# Antibody Fv variants against a mycobacterial ESAT-6-like protein

The target is an ESAT-6-like protein from Mycobacteriaceae.

Target sequence: MSQIRHSFAAIEGQLAEMTGTVAVLTAKREEMDSELTTWTNYWHGDAHEAANQFSRRVTSTLDNVITATNNYIKKANIANEEMRAQEATNAAQWA

Starting Fv, numbered sequentially along each chain: VH: EVKLQESGPSLVKPSQTLSLTCSVTGDSITRGNWSWIRQFPGNRLEYMGFVNSLGGTLYNPSLKSRISITRDTSKNQYYLDLNSVTTEDTAVYYCANLFRGYWGQGTTVTVSS VL: DIELTQSPATLSVTPGNSVSISCRASQSVLYLNGEDGLFWYQQKSHESPRLLIKYASRLLSGIPSRFSGSGSGTDFTLSINSVETEDLAVYFCQQFGKSSYTFGGGTKLEIK

Computed backbone of the complex, before any changes:
Amino acid sequence: MSQIRHSFAAIEGQLAEMTGTVAVLTAKREEMDSELTTWTNYWHGDAHEAANQFSRRVTSTLDNVITATNNYIKKANIANEEMRAQEATNAAQWA
Amino acid sequence: EVKLQESGPSLVKPSQTLSLTCSVTGDSITRGNWSWIRQFPGNRLEYMGFVNSLGGTLYNPSLKSRISITRDTSKNQYYLDLNSVTTEDTAVYYCANLFRGYWGQGTTVTVSS
Amino acid sequence: DIELTQSPATLSVTPGNSVSISCRASQSVLYLNGEDGLFWYQQKSHESPRLLIKYASRLLSGIPSRFSGSGSGTDFTLSINSVETEDLAVYFCQQFGKSSYTFGGGTKLEIK
């Protein structure tokens, strides 16, 4: 049965919610730059370089998550729109 | 220093499309989320939507059938198109980066015959 | 959508006194990390809004310390201790709980 068909609007709403949440995560990620810079500046010598490497790994991981999530949302919206269009075509054929 | 500046027509006729430009200097629109907000007579603020770092958009559901937010990263500009306007769309329109607290000066748009 | 109700709509105060402005959300805007998706703005006549406070209680650099924010979940307060004449403005809250990012209706602060 076409449970997916009646949920197109629900999926659209969920994807909008994810988009808004990722926007907040992006803002938090940007705030981290100053906090991590402050934290790494407490260290000196070899410890400073290790702190910088850790900071770069943390920020790189978060950037990857944000990008992957935004790409997923884009693909899911396209797929949802394609399924909505196919359902409209199918309904027209049986009319 | 980050600056946002709205530009576009101050008068639009009913049923036409309202088109505005936000020019951003001092930061890249390829990062963060870039919003449009409007303020009606009587001070009520309405969030309209944003475009994000990958060109993805979020729209106010009440506007979703009429709104389009796009960008041109080579010009560091983003845009608002609002279709089929009525006199109820008369407002001051702001571009903003809400999470960083950057707002343009606003541009007054009147929808009138 | 998460609706924000501000109260009162208008406040009148003598300089040097303190005031509080309320913002109530129809649903919680509390994030899992314990911060709230709620910002406060000041808007003076013929100006764009100015961000005062992020995440309910985080005062932005350059904003006078007489401004403070408190509350969590659904109930939030902007406080101004020892109001000054330049504080004449409309104050708005805005939420980032989900996707609609709605504003409160505003509170007009008048100085006697």

All structures and effects come from comparing computational predictions, not from measurement.

## Round 1: heavy-chain N52L

Heavy-chain N52L, in CDR-H2, is inferior to the starting baseline by the score. Asparagine hydrogen-bonds to target N70, whereas leucine cannot and instead rests against target A23. In this setting, the nonpolar contact apparently does not repay the lost bond.

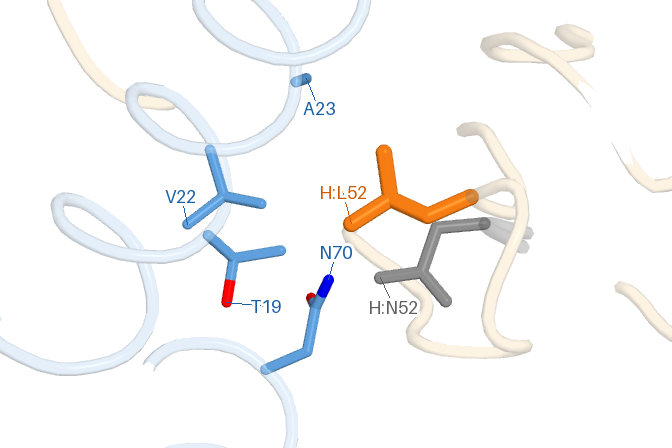
Heavy-chain N52L near target T19, V22, A23 and N70, with the old side chain gray, the new one orange and target residues blue. Here and below, any dashes link polar atoms that lie close in one sampled model; a bond that most other predictions lack is treated as absent in the text.

## Round 2: light-chain L32F

Light-chain L32F, in CDR-L1, leaves the score essentially unchanged, so the baseline stands. Neither side chain touches the target consistently. Elsewhere, light-chain Y31 gains contact with target K28, while heavy-chain N52 loses its hydrogen bond.

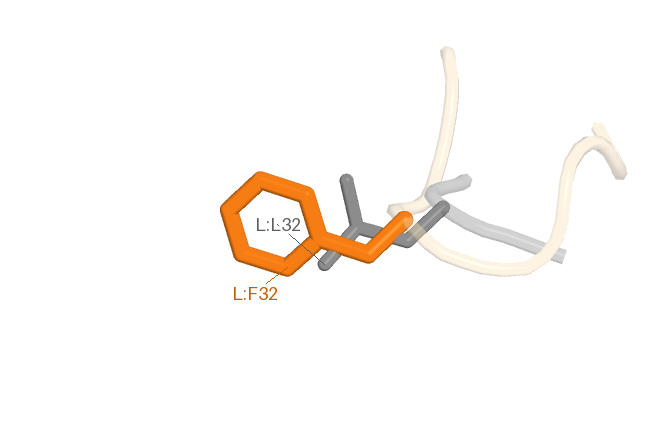
Light-chain L32F, with no target residue close enough to draw.

## Round 3: heavy-chain R100S; light-chain N33A, F96D, Y101W

The predicted effect of heavy-chain R100S with light-chain N33A, F96D and Y101W is strongly negative. In the baseline, the first three positions only graze target E30, K28 and V24, respectively, while CDR-L3 Y101 lies against target G20 and hydrogen-bonds to its backbone. The variant cannot be placed reliably, and no single swap can be blamed.

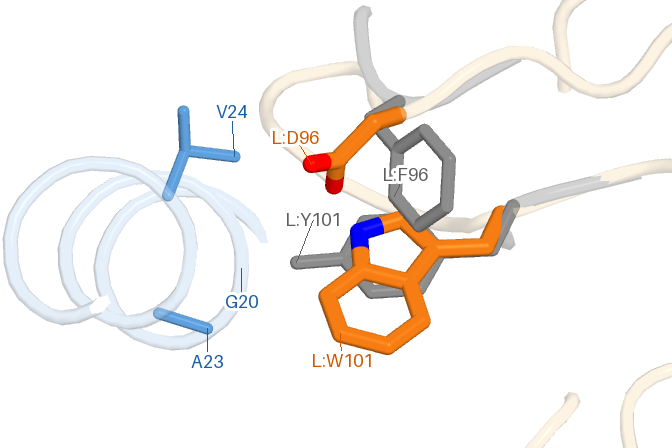
Light-chain Y101W and F96D, overlaid on the baseline pose, near target G20, A23 and V24.

## Round 4: heavy-chain N52Q, L58Y; light-chain Y31P, K54S

Combining heavy-chain N52Q and L58Y with light-chain Y31P and K54S is expected to reduce affinity sharply. The original residues bond to target N70, cover A16 and T19, touch V24 and form a salt bridge with E31, respectively. Disturbing so much at once may explain why no dependable binding mode emerges.

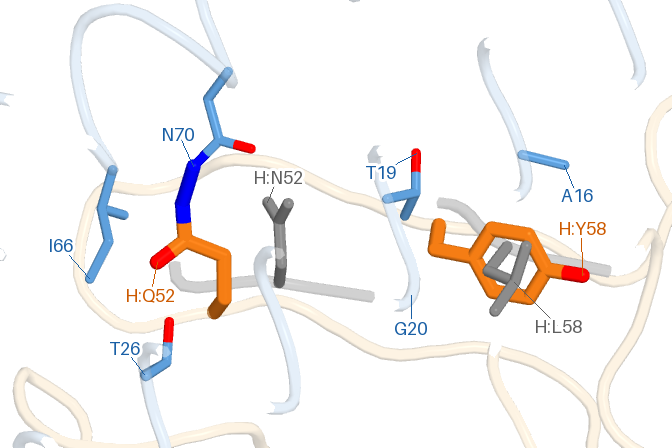
Heavy-chain L58Y and N52Q near target A16, T19, G20 and N70.

## Round 5: heavy-chain L58Q; light-chain Y55F

Heavy-chain L58Q with light-chain Y55F is expected to give a much weaker binder. CDR-H2 L58 originally covers target A16 and T19, and CDR-L2 Y55 leans on target K28. The variant's placement is too uncertain to reveal what replaces these contacts.

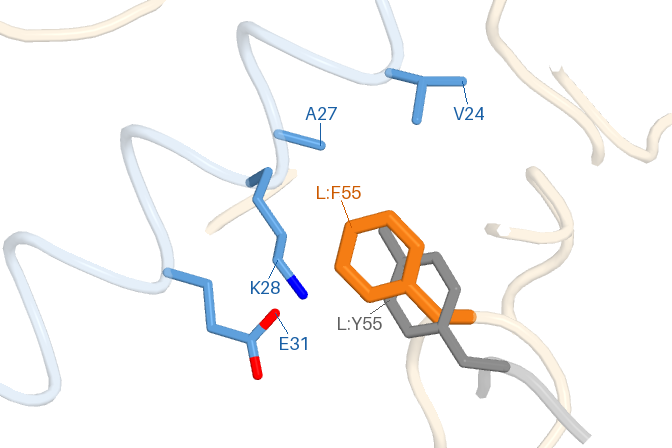
Light-chain Y55F near target V24, A27, K28 and E31.

## Round 6: light-chain N33D

Light-chain N33D, in CDR-L1, is expected to enhance affinity and becomes the baseline. Asparagine only brushes target K28, but the similarly sized, negatively charged aspartate forms a salt bridge with it. Light-chain Y31 also gains contact with that lysine. These gains seem to outweigh the loss of the heavy-chain N52 bond to target N70 and the L54 contact with target T67.

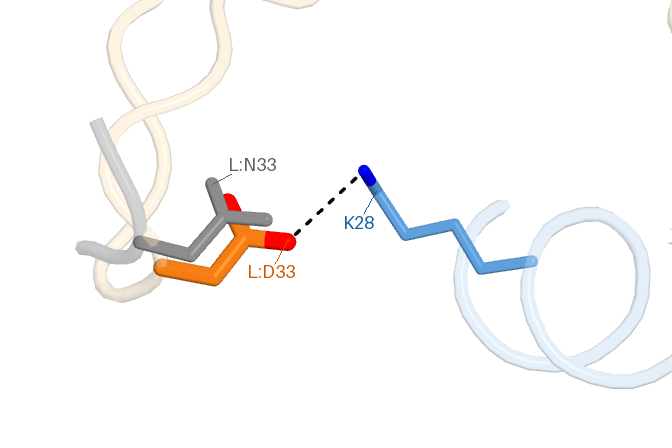
Light-chain N33D beside target K28.

## Round 7: heavy-chain L58Q

On its own, heavy-chain L58Q has a negative predicted effect. Leucine touches target A16 and T19, while glutamine keeps only T19. Light-chain S99 and Y101 also lose packing against target A16 and G20, suggesting that this patch loosens when the polar side chain finds no hydrogen-bond partner.

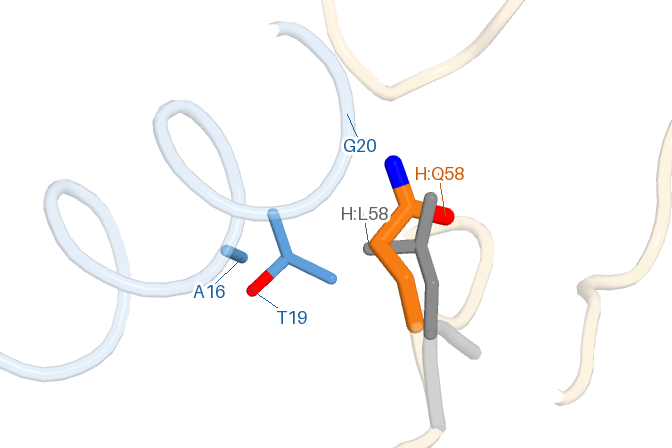
Heavy-chain L58Q near target A16, T19 and G20.

## Round 8: heavy-chain N52L, G56N; light-chain Y31F, L32F

The variant with heavy-chain N52L and G56N and light-chain Y31F and L32F is superior by the score, and all four swaps carry forward. Heavy-chain N52, by now only skimming target N70, gives way to a leucine against target A23. N56 hydrogen-bonds to the backbone of target N70, where glycine made no lasting contact, and heavy-chain L54 gains a backbone bond to target K74.

Light-chain F31 retains the tyrosine's contacts with target V24 and K28, while F32 now covers target T21, V24 and L25, a largely nonpolar patch suited to a ring. Heavy-chain N33 lets go of target A23. Neither N52L nor L32F helped alone in the starting design, so context seems to matter, and the credit belongs to the set.

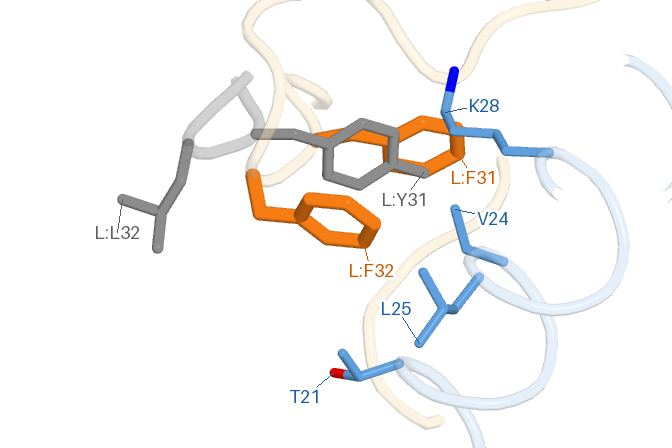
Light-chain Y31F and L32F near target T21, V24, L25 and K28.

## Round 9: heavy-chain L52D, N56V; light-chain F31Y, S99T

Heavy-chain L52D and N56V with light-chain F31Y and S99T yield a weaker predicted binder. Heavy-chain D52 trades contact with target A23 for a hydrogen bond to N70, while V56 gives up the bond to that residue's backbone and touches target K74. Both light-chain positions keep their partners, but neighboring F32 loses target T21 and V24. The lost backbone bond and nonpolar packing may both contribute.

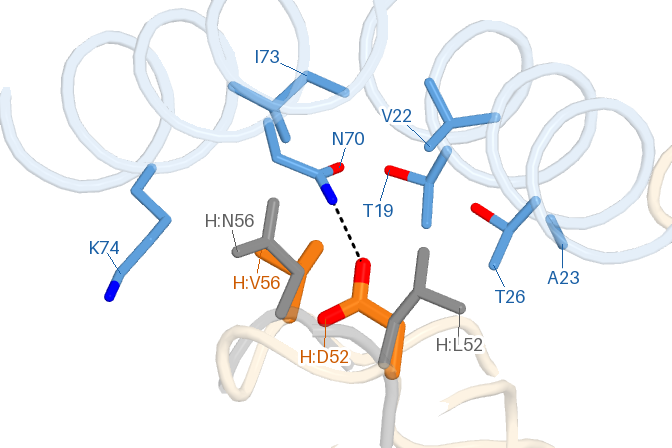
Heavy-chain N56V and L52D near target A23, N70 and K74.

## Round 10: heavy-chain F50D, L52Q, G55E, N56M

Together, the heavy-chain CDR-H2 swaps F50D, L52Q, G55E and N56M are inferior by the score. D50 loses the ring's contacts with target T19 and A23, Q52 only skims them, and E55 finds no stable partner. M56 spreads over target N70, I73 and K74 but lacks asparagine's hydrogen bond. Polar replacements probably suit the surface around target A23 poorly.

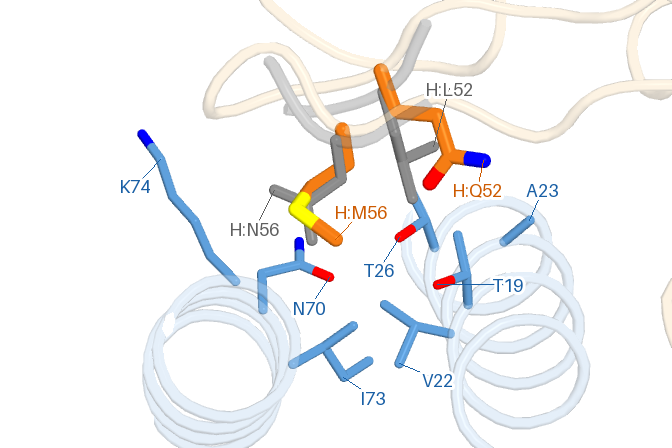
Heavy-chain N56M and L52Q near target T19, A23, N70, I73 and K74.

## Round 11: heavy-chain S53Y, L58I

Heavy-chain S53Y with L58I is expected to reduce affinity greatly. Tyrosine reaches target T26 and I66, where serine only grazed N70, and isoleucine adds target T19 to leucine's contact with A16. However, heavy-chain N56 shifts its bond from the backbone of target N70 to the side chain, and light-chain F32 leaves target V24. The contacts do not readily explain so large a drop.

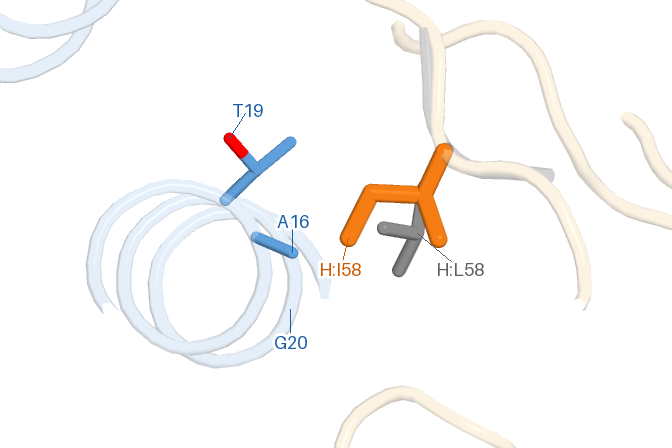
Heavy-chain L58I near target A16, T19 and G20.

## Round 12: light-chain Y55F

For light-chain Y55F alone, the predicted effect is negative. In this baseline, tyrosine touches and hydrogen-bonds to target E31. Phenylalanine lacks the hydroxyl and settles against target K28, while light-chain R58 sits near that like-charged lysine. The missing hydrogen bond is a plausible cause.

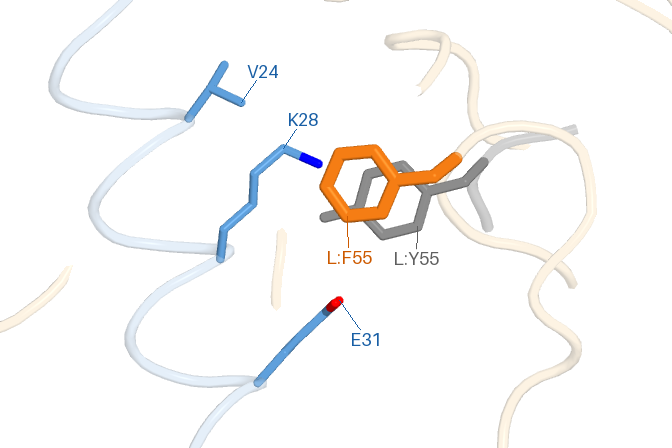
Light-chain Y55F near target V24, K28 and E31.

## Round 13: heavy-chain L54T, R100T

Heavy-chain L54T with R100T is far inferior by the score. CDR-H2 L54 lies on target T67 and N70 and makes a backbone hydrogen bond to K74, but the shorter threonine keeps only N70. In CDR-H3, a marginal contact with target E30 disappears. The Fv shifts, and light-chain F32 and K98 lose packing on target V24 and E17. Either swap could be responsible.

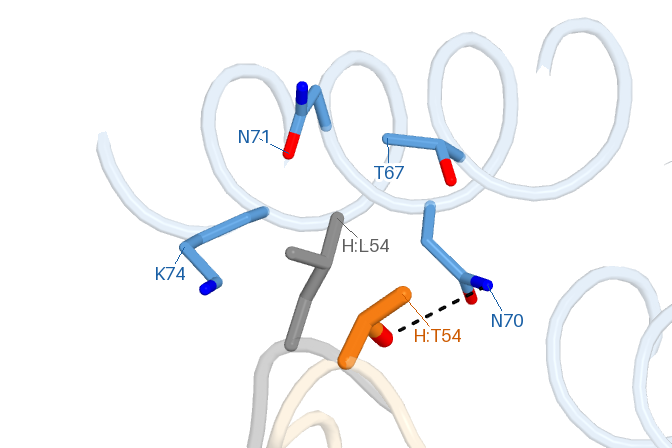
Heavy-chain L54T near target T67, N70, N71 and K74.

## Round 14: light-chain K98Y

Light-chain K98Y, in CDR-L3, has a roughly neutral predicted effect and is not kept. Tyrosine preserves lysine's contact with target E17, reaches T21 and V24, and adds a backbone-to-backbone bond with G20. Light-chain F31 and D33 meanwhile lose packing on target K28, possibly canceling the gain.

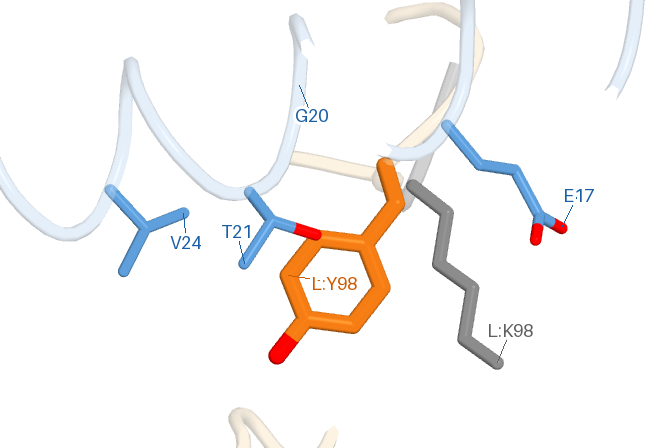
Light-chain K98Y near target E17, G20, T21 and V24.

## Round 15: heavy-chain N56R

Heavy-chain N56R is expected to make a far weaker binder. Asparagine fits against target N70 and bonds to its backbone, whereas the arginine variant has no trustworthy placement. A long, positive side chain may be hard to accommodate so near target K74.

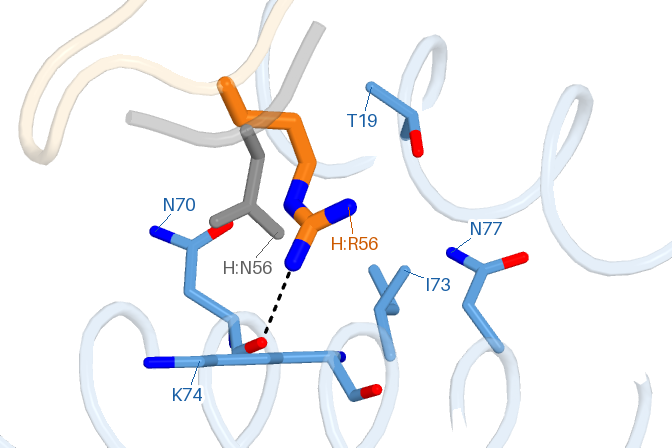
Heavy-chain N56R near target N70, I73, K74 and N77.

## Round 16: heavy-chain S53A, L58Q

Heavy-chain S53A with L58Q is expected to give a stronger binder, and it replaces the baseline. Alanine, like serine, only grazes target N70. Q58 exchanges leucine's packing on target A16 for a hydrogen bond to its backbone, and heavy-chain N56 adds a bond to the side chain of target N70. Glutamine found no such partner in round 7, so its value may depend on S53A or the round 8 swaps.

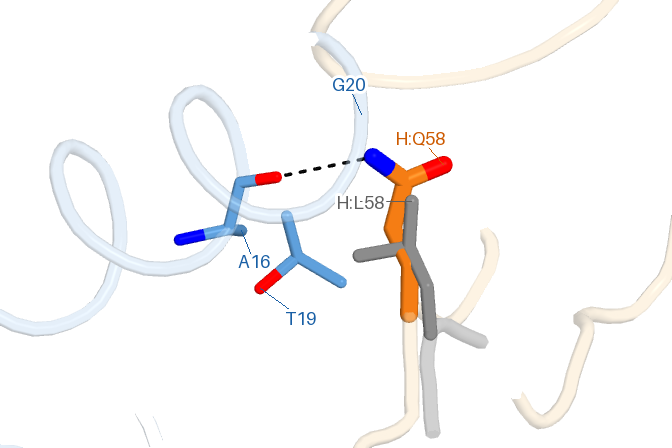
Heavy-chain L58Q near target A16, T19 and G20.

## Round 17: light-chain Y55F

Light-chain Y55F is expected to reduce affinity relative to the updated baseline. Tyrosine touches target K28 and E31 and hydrogen-bonds to the latter, while phenylalanine keeps only the E31 packing. A salt bridge gained between light-chain R58 and target E31 apparently does not compensate, again pointing to the hydroxyl's value.

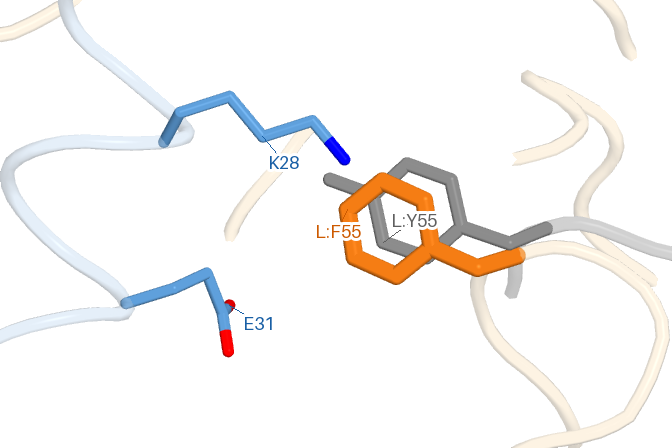
Light-chain Y55F near target K28 and E31.

## Final design and target preferences

The round 16 design is the best overall and is far superior to the start by the score, with a moderately confident predicted interface. It carries heavy-chain N52L, S53A, G56N and L58Q, and light-chain Y31F, L32F and N33D.

Final sequences: VH: EVKLQESGPSLVKPSQTLSLTCSVTGDSITRGNWSWIRQFPGNRLEYMGFVLALGNTQYNPSLKSRISITRDTSKNQYYLDLNSVTTEDTAVYYCANLFRGYWGQGTTVTVSS VL: DIELTQSPATLSVTPGNSVSISCRASQSVLFFDGEDGLFWYQQKSHESPRLLIKYASRLLSGIPSRFSGSGSGTDFTLSINSVETEDLAVYFCQQFGKSSYTFGGGTKLEIK

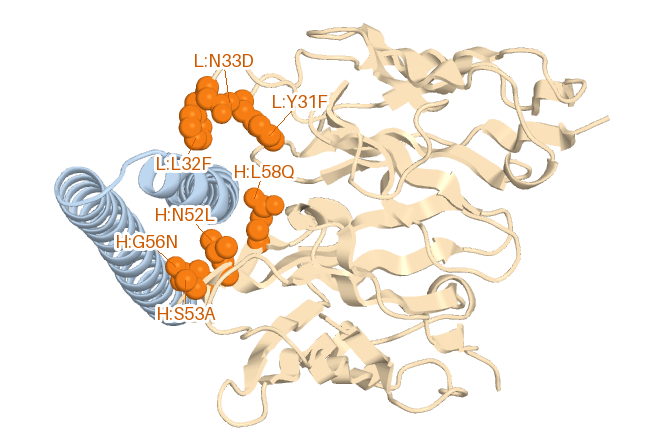
The final complex, with the target pale blue, the binder pale orange and side chains that differ from the start as orange spheres.

The predictions favor nonpolar side chains over the helical target surface from T19 to A27: heavy-chain F50, L52 and F99 and light-chain F31 and F32, some supported only in combination. Around this patch, they favor matched polar partners. Acidic light-chain D33 and E35 meet target K28, while light-chain K54 and the Y55 hydroxyl engage target E31. Heavy-chain K64 pairs with target E12. In CDR-H2, the amides of N56 and Q58 bond to target N70 and the A16 backbone, and L54 lies against target N70 and N71.

The predictions disfavor removing the light-chain Y55 hydroxyl or placing arginine at heavy-chain 56. Less certainly, since these swaps came in groups, they disfavor polar residues at heavy-chain 50, 52 and 54 and a bulky ring at 53. Added contacts alone do not ensure a better score, and a swap that is unhelpful in one background can belong to an improvement in another.